# Fitting an antibody to a bacterial monooxygenase

Our target is an antibiotic biosynthesis monooxygenase from Pseudomonadota: MTCQVILDIRVKEALLEDFRSWMRRTLPETRAYDGCNNLYIVQNQDDPLALVVIEQWDTRLKYEKYLAWRTETGVVDELVAMLDGEPTFRFFDYFGV

Our starting binder is an antibody Fv: VH: EVQLVESGGGLVQPGGSLRLSCAASGFTLSDYIMSWVRQAPGKGLEWVSVISRGGITNYADSVKGRFTISRHNSKNTLYLQMNSLRAEDTAVYYCARSNFGLDVWGQGTTVTVSS VL: DIVMTQSPSFLSASVGDRVTITCRASQGDIGIAAWYQQKPGKAPKLLIYAADDLASGVPSRFSGSGSGTEFTLTISSLQPEDFATYYCQQADWTPPSTFGQGTKLEIK

Co-folded model of the target and the binder:
Amino acid sequence: MTCQVILDIRVKEALLEDFRSWMRRTLPETRAYDGCNNLYIVQNQDDPLALVVIEQWDTRLKYEKYLAWRTETGVVDELVAMLDGEPTFRFFDYFGV
Amino acid sequence: EVQLVESGGGLVQPGGSLRLSCAASGFTLSDYIMSWVRQAPGKGLEWVSVISRGGITNYADSVKGRFTISRHNSKNTLYLQMNSLRAEDTAVYYCARSNFGLDVWGQGTTVTVSS
Amino acid sequence: DIVMTQSPSFLSASVGDRVTITCRASQGDIGIAAWYQQKPGKAPKLLIYAADDLASGVPSRFSGSGSGTEFTLTISSLQPEDFATYYCQQADWTPPSTFGQGTKLEIK
């Protein structure tokens, strides 16, 4: 069963456009990573600095290995530097309805 | 051959300071996440500090404000500056390289904080 | 800080036995387990990284599994050189990485 990953982030106001460019540069490798089935980013209509990254992966472990790779290569550091507060990760199965 | 060698341990009084060094050979230290891990006598492993490839640092709560991790890239050496030492800081201190887990460890250097 | 709890803390077993050690994180967080073996007077040695990947030079009788908050180290057929203390570690990108309190594995 696939793993739905929800990543809630808040981007620093001054860095929103830098963040958009950064995501355009980094996401191709994410989408190509072993186990990534789908990924898109949505922006809160009432609070444009609040974003949600919605992902579907083969398994939770494959996502966790992917995130370890981004941590080891320094990409997570770059992400965190653009955020206001810490990201929140949640993991879901489909509910079957 | 990939190797880490710690030095700078010793006996120090409470409230004192000590600087540990960790010399890396066989790899470029700044290409990896590097950690300090300690082990008190008869106890388990305790993570102490980390420095990322980009130089972002983090510390265990027990040492925040007293310990500082740093590196010197041209010397290929990692450091741990330890200030305001306490008896509970007595341990063997290891440096370790991260490569999807702490895959290379030094032999450790012993710090004893005692009157 | 995330608390890593190993179970059991102490295990007595015979050569040839299958043994299992479990590590549980206090929060459902992003991280993967690494497993280490330590013999008295020696630095720890990496056995398993990324929950289930075997480190170089480690015998295939060692295996890892799990994701999220629960991880398992298994030794399929215990050998005399496997009597040691075992530690799990969960790397979390935000709070400091933490180790479990250890599992001492002794010969019965």

The site is mostly helical, running from target Arg60 to Val80, with Pro87, Phe89 and Phe91 alongside. The heavy chain meets the region around Glu72 and Asp77. The light chain covers Glu64, Lys65 and a hydrophobic patch around Leu67 and Phe89.

Every structure, gain, loss and tie here is computed, not measured. Each design modifies the best so far, which we call the reference. Binder residues are labelled heavy or light and numbered sequentially along each chain; unlabelled residues are the target's.

## 1. Heavy N99R + F100L

This pair ranks far worse than the start. Heavy Phe100 originally lies against Ala68, Trp69 and Glu72, while heavy Asn99 only grazes Glu72. The variant cannot be placed reliably. Losing the aromatic face is a plausible cause, though the arginine may contribute.

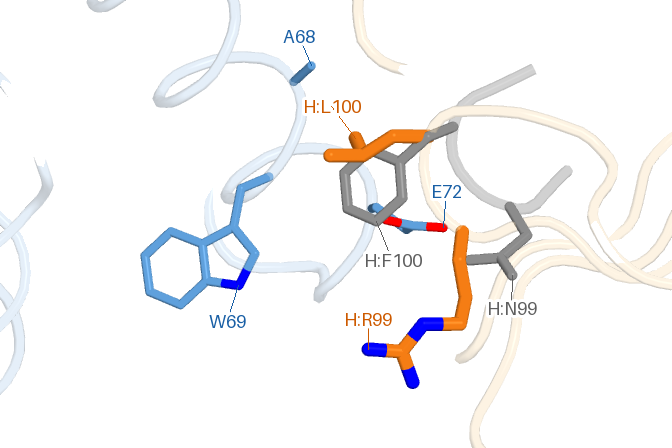
Heavy N99R + F100L near Ala68, Trp69 and Glu72, with old side chains gray, new ones orange and target residues blue. Throughout, dashed lines are the polar contacts of just the one model drawn; the text follows the consensus of the predictions, so the two can differ.

## 2. Light G31H + I32N

The calculation strongly disfavors these replacements. Light Gly31 brushes Glu64, and light Ile32 rests against it. No dependable complex emerges afterward, so we cannot separate crowding by histidine from the loss of isoleucine's nonpolar surface.

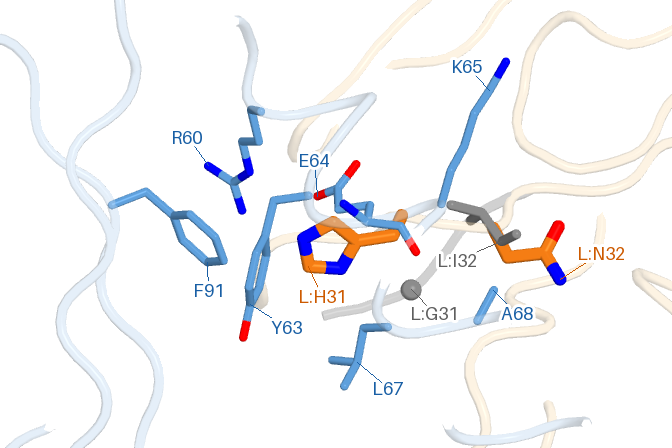
Light G31H + I32N laid onto the earlier pose, near Glu64, Lys65 and Leu67.

## 3. Light I32V

Predicted binding is essentially unchanged. Valine touches Glu64 as isoleucine does, suggesting that the extra carbon is dispensable. We keep the starting reference.

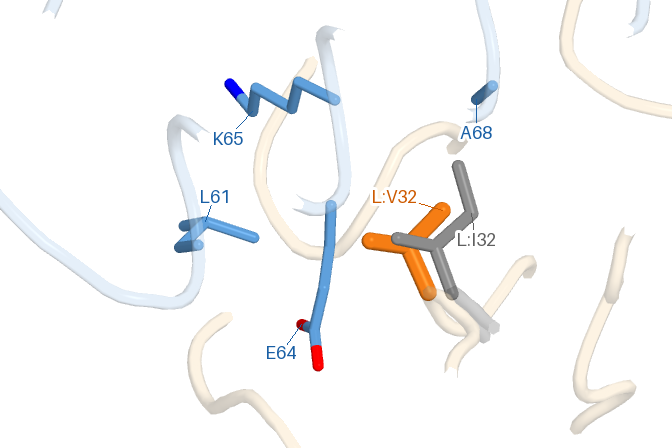
Light I32V with Leu61, Glu64, Lys65 and Ala68.

## 4. Heavy I33F + light D53N

This design ranks much lower. In the reference, heavy Ile33 sits against Thr71 and Glu72, and light Asp53 forms a salt bridge with Lys65. The variant's placement is uncertain. The ring may be too bulky, the lost charge may matter, or both.

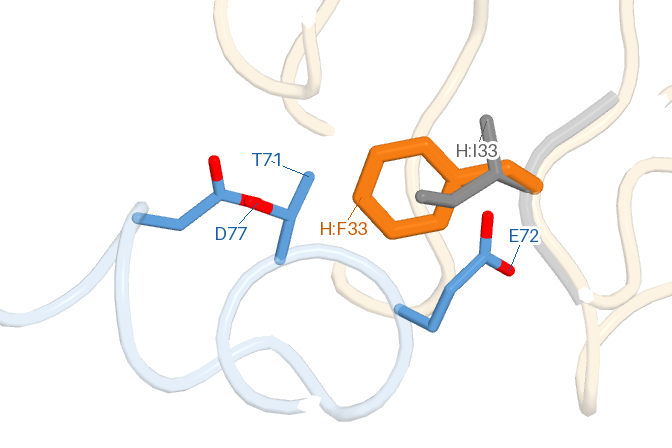
Heavy I33F laid onto the earlier pose, with Thr71, Glu72 and Asp77.

## 5. Light D29I

This replacement is predicted to boost binding, and it enters the reference. Light Asp29 hardly reaches Arg60, whereas light Ile29 makes a backbone hydrogen bond to it. Isoleucine's side chain cannot hydrogen-bond, so the loop probably settles differently. The gain comes despite light Gly68 losing its backbone bond to Glu64 and light Trp93 losing touch with Val80.

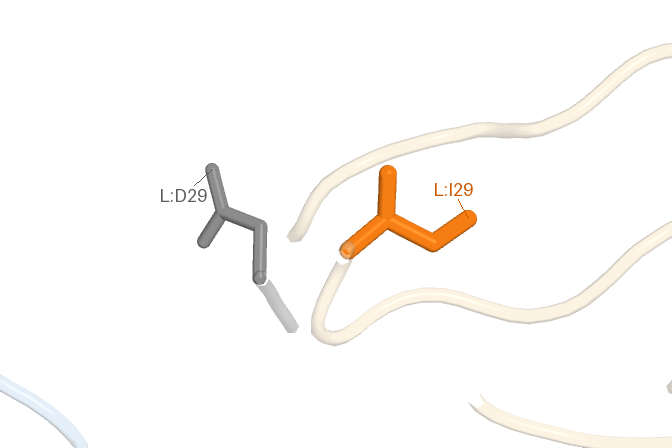
Light D29I, with no target residue close enough to draw.

## 6. Heavy F100W

Predicted binding is sharply reduced. Phenylalanine contacts Ala68, Trp69 and Glu72, but tryptophan retains only Trp69. The larger ring apparently fits this helical surface less well: being aromatic is not enough.

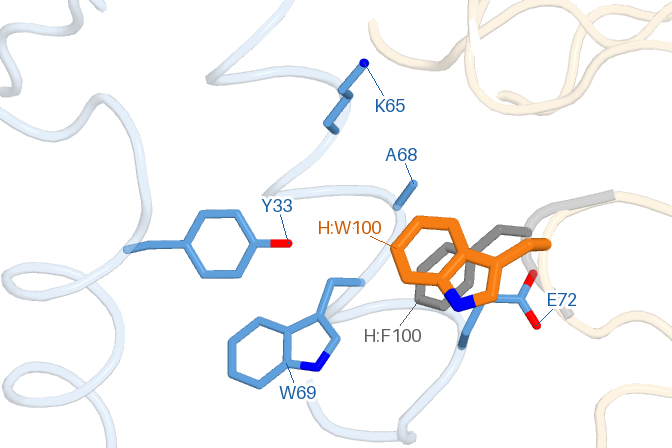
Heavy F100W beside Ala68, Trp69 and Glu72.

## 7. Heavy S98K + light I29Y

The pair ranks about level with the reference, which stays. Heavy Lys98 turns serine's hydrogen bond with Glu72 into a salt bridge. Light Tyr29 gives up the backbone bond to Arg60, while light Gly68 regains its bond to Glu64. These effects may cancel, or each may be small.

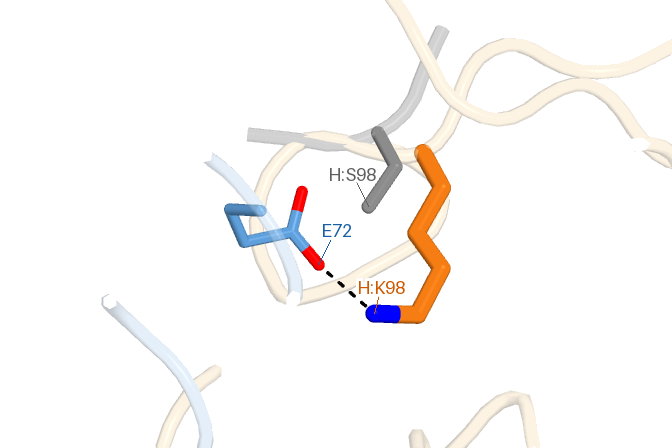
Heavy S98K with Glu72.

## 8. Light I30K + D52Q

Here the design ranks far lower. Light Ile30 had nestled against Leu67, Phe89 and Phe91, and light Asp52 had paired with Lys65. With no trustworthy new pose, we can only suspect the costs: a charge brought to a hydrophobic patch, and a salt bridge removed.

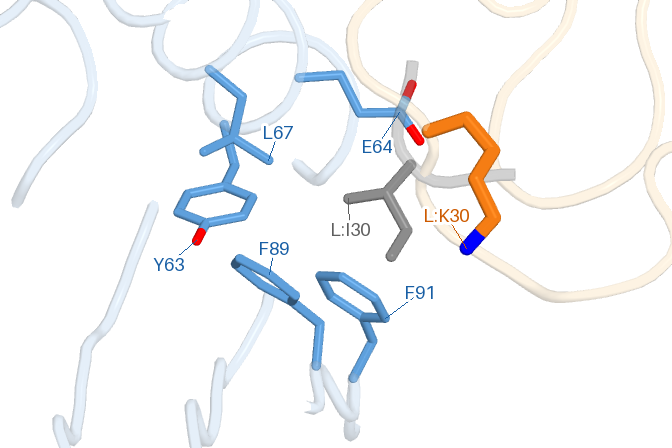
Light I30K near Leu67, Phe89 and Phe91.

## 9. Heavy I33F + light D53L

This combination is strongly disfavored. It alters the same contacts as design 4, at Thr71, Glu72 and Lys65, and again yields no reliable arrangement. Both designs add the ring and remove the acid, so the cause remains unresolved.

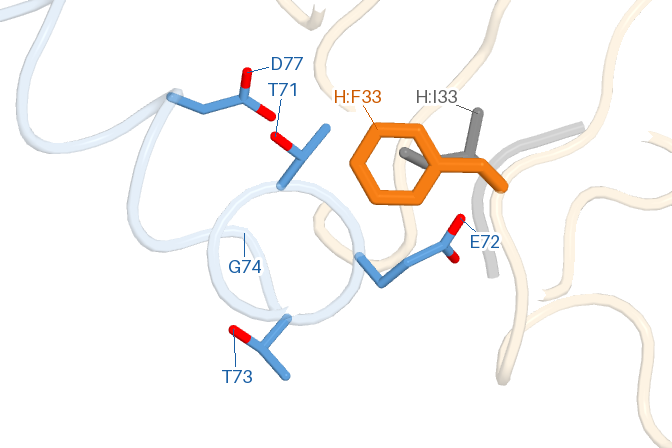
Heavy I33F near Thr71, Glu72 and Thr73.

## 10. Light A33V + W93Y

These replacements are predicted to diminish binding greatly. Light Trp93 spans Leu67, Val76, Pro87 and Phe89, whereas light Ala33 has no consistent target contact. The new geometry is unsettled. Tyrosine may cover too little of the patch, although valine could disturb the antibody's own packing.

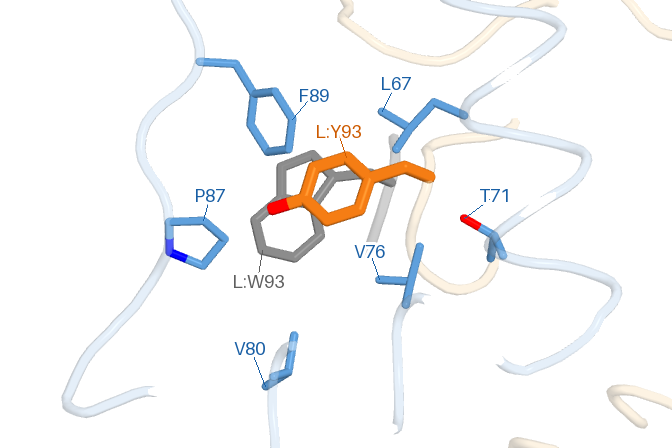
Light W93Y among Leu67, Val76, Pro87 and Phe89.

## 11. Heavy S52Q + light G31E

The result ranks far worse. Heavy Ser52 had hydrogen-bonded to Asp77, and light Gly31 lay just beside Glu64. Glutamine may be too long for that bond, and glutamate may repel Glu64, but we have no credible pose to check either idea.

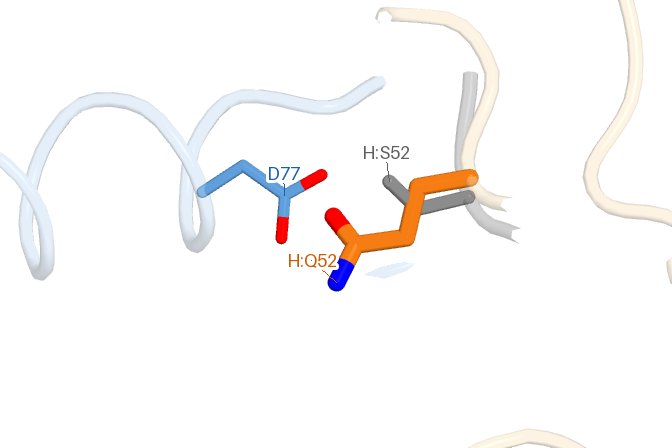
Heavy S52Q laid onto the earlier pose, beside Asp77.

## 12. Heavy G54H + light W93I

Predicted binding is reduced. Where heavy Gly54 only skimmed Asp77, histidine contacts Asp77 and Gly74 and hydrogen-bonds to the Gly74 backbone. Light Ile93, however, keeps Leu67 and Phe89 while losing Val76 and Pro87. The lost hydrophobic coverage seems to outweigh whatever histidine adds.

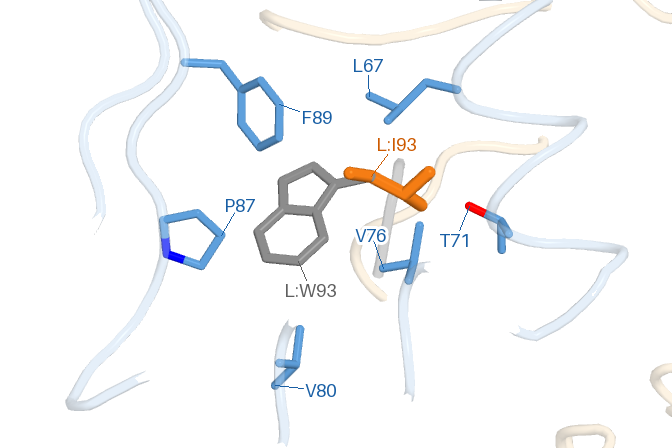
Light W93I among Leu67, Val76, Pro87 and Phe89.

## 13. Light I30V + I32T

This design ranks far better and becomes the reference. Light Val30 keeps Phe89 and Phe91 but releases Leu67. In the outgoing reference, light Ile32 touches Glu64, Lys65 and Ala68; threonine drops Ala68. Light Ser67 also leaves Leu61. These losses do not explain the gain, though smaller beta-branched side chains might let the loop sit more comfortably.

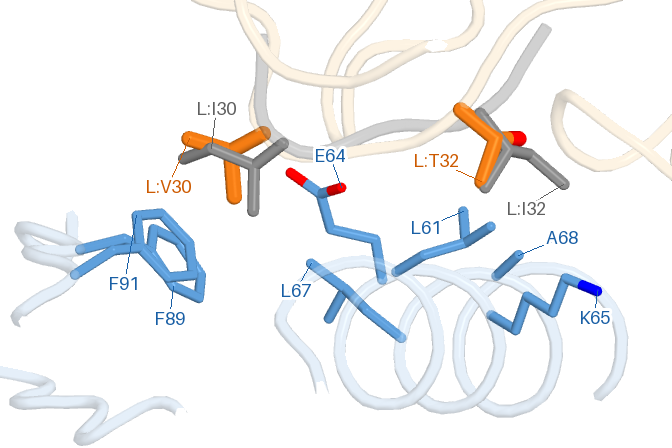
Light I30V + I32T with Glu64, Lys65, Phe89 and Phe91.

## 14. Heavy G54N + I56V

Predicted binding is improved, and we carry both replacements forward. Unlike glycine, heavy Asn54 hydrogen-bonds to the Gly74 backbone and rests against Asp77. Heavy Val56 preserves isoleucine's contact with Asp77, while light Thr32 loses Lys65. The new bond, also seen with histidine in design 12, may help, but neither replacement is tested alone.

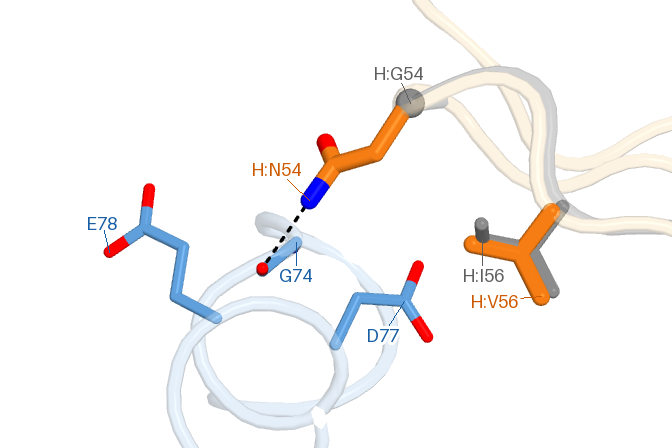
Heavy G54N + I56V with Gly74, Asp77 and Glu78.

## 15. Heavy S98K + light G31L

The calculation heavily disfavors this pair. Heavy Lys98 again forms a salt bridge with Glu72. Light Leu31 reaches Leu67, and the surrounding contacts shift: light Val30 loses Phe89 and Phe91, and light Ile29 trades its Arg60 bond for contact with Phe91. Light Ser67 and Gly68 recover Leu61 and Glu64, respectively. Since design 7 tolerates the lysine, leucine displacing the loop is the likelier cause.

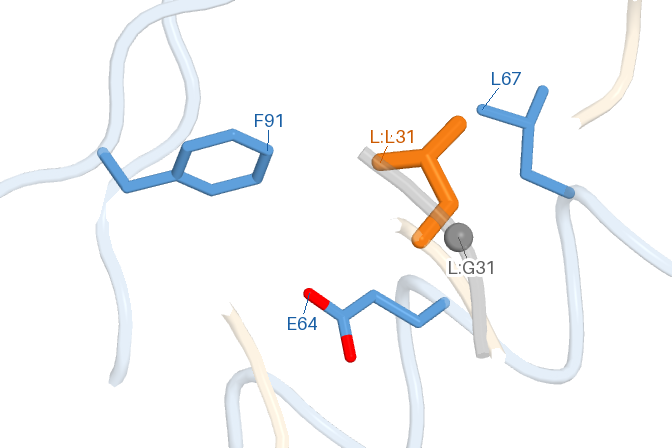
Light G31L with Glu64, Leu67 and Phe91.

## 16. Heavy I33F + light V30Y

This design ranks much lower, so the reference stands. Heavy Ile33 had fitted against Thr71 and Glu72, and light Val30 against Phe89 and Phe91. With rings at both positions, no convincing complex is found. Either could be too large.

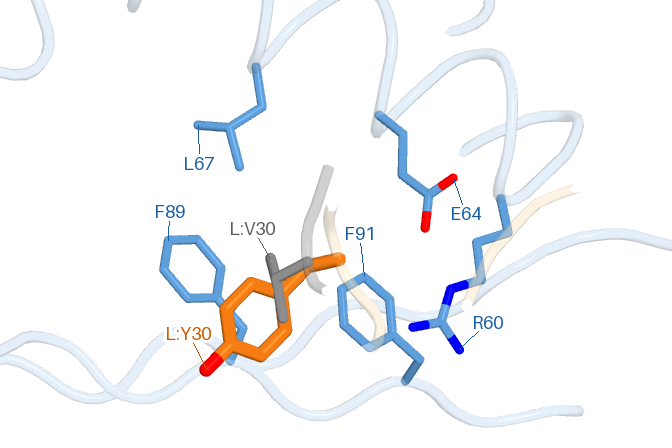
Light V30Y near Leu67, Phe89 and Phe91.

## What this target asks of a binder

The best overall is design 14, which ranks far better than the start and has a confidently predicted interface. It carries heavy G54N + I56V and light D29I + I30V + I32T.

Here is its sequence: VH: EVQLVESGGGLVQPGGSLRLSCAASGFTLSDYIMSWVRQAPGKGLEWVSVISRNGVTNYADSVKGRFTISRHNSKNTLYLQMNSLRAEDTAVYYCARSNFGLDVWGQGTTVTVSS VL: DIVMTQSPSFLSASVGDRVTITCRASQGIVGTAAWYQQKPGKAPKLLIYAADDLASGVPSRFSGSGSGTEFTLTISSLQPEDFATYYCQQADWTPPSTFGQGTKLEIK

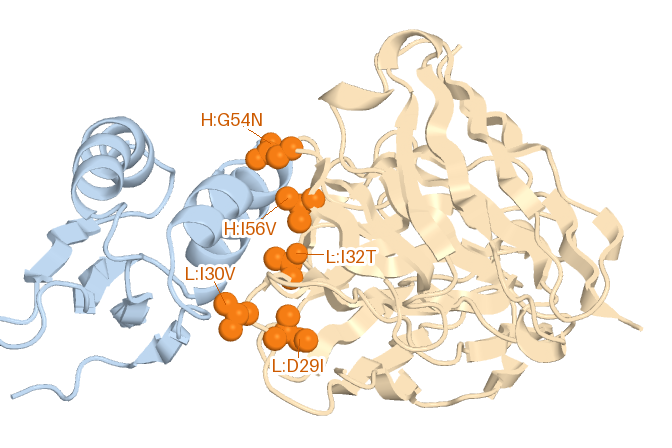
The final complex, with the target pale blue, the binder pale orange and side chains that differ from the start as orange spheres.

The predictions favor keeping the aromatic anchors: heavy Phe100 against Ala68, Trp69 and Glu72, and light Trp93 across Leu67, Val76, Val80, Pro87 and Phe89. Around them, they favor modest side chains, with light Val30 on Phe89 and Phe91, light Thr32 on Glu64, heavy Ile33 on Thr71 and Glu72, and heavy Val56 on Asp77.

The favored design also supplies polar partners. Heavy Ser52, Asn54 and Ser98 hydrogen-bond to Asp77, the Gly74 backbone and Glu72, respectively. Light Asp52 and Asp53 balance Lys65, and the backbone of light Ile29 engages Arg60.

The calculation argues directly against tryptophan at heavy 100. On the weaker evidence of paired replacements, it also discourages phenylalanine at heavy 33, charge or bulk at light 30, replacing light Gly31, shrinking light Trp93, and neutralizing the acids that face Lys65.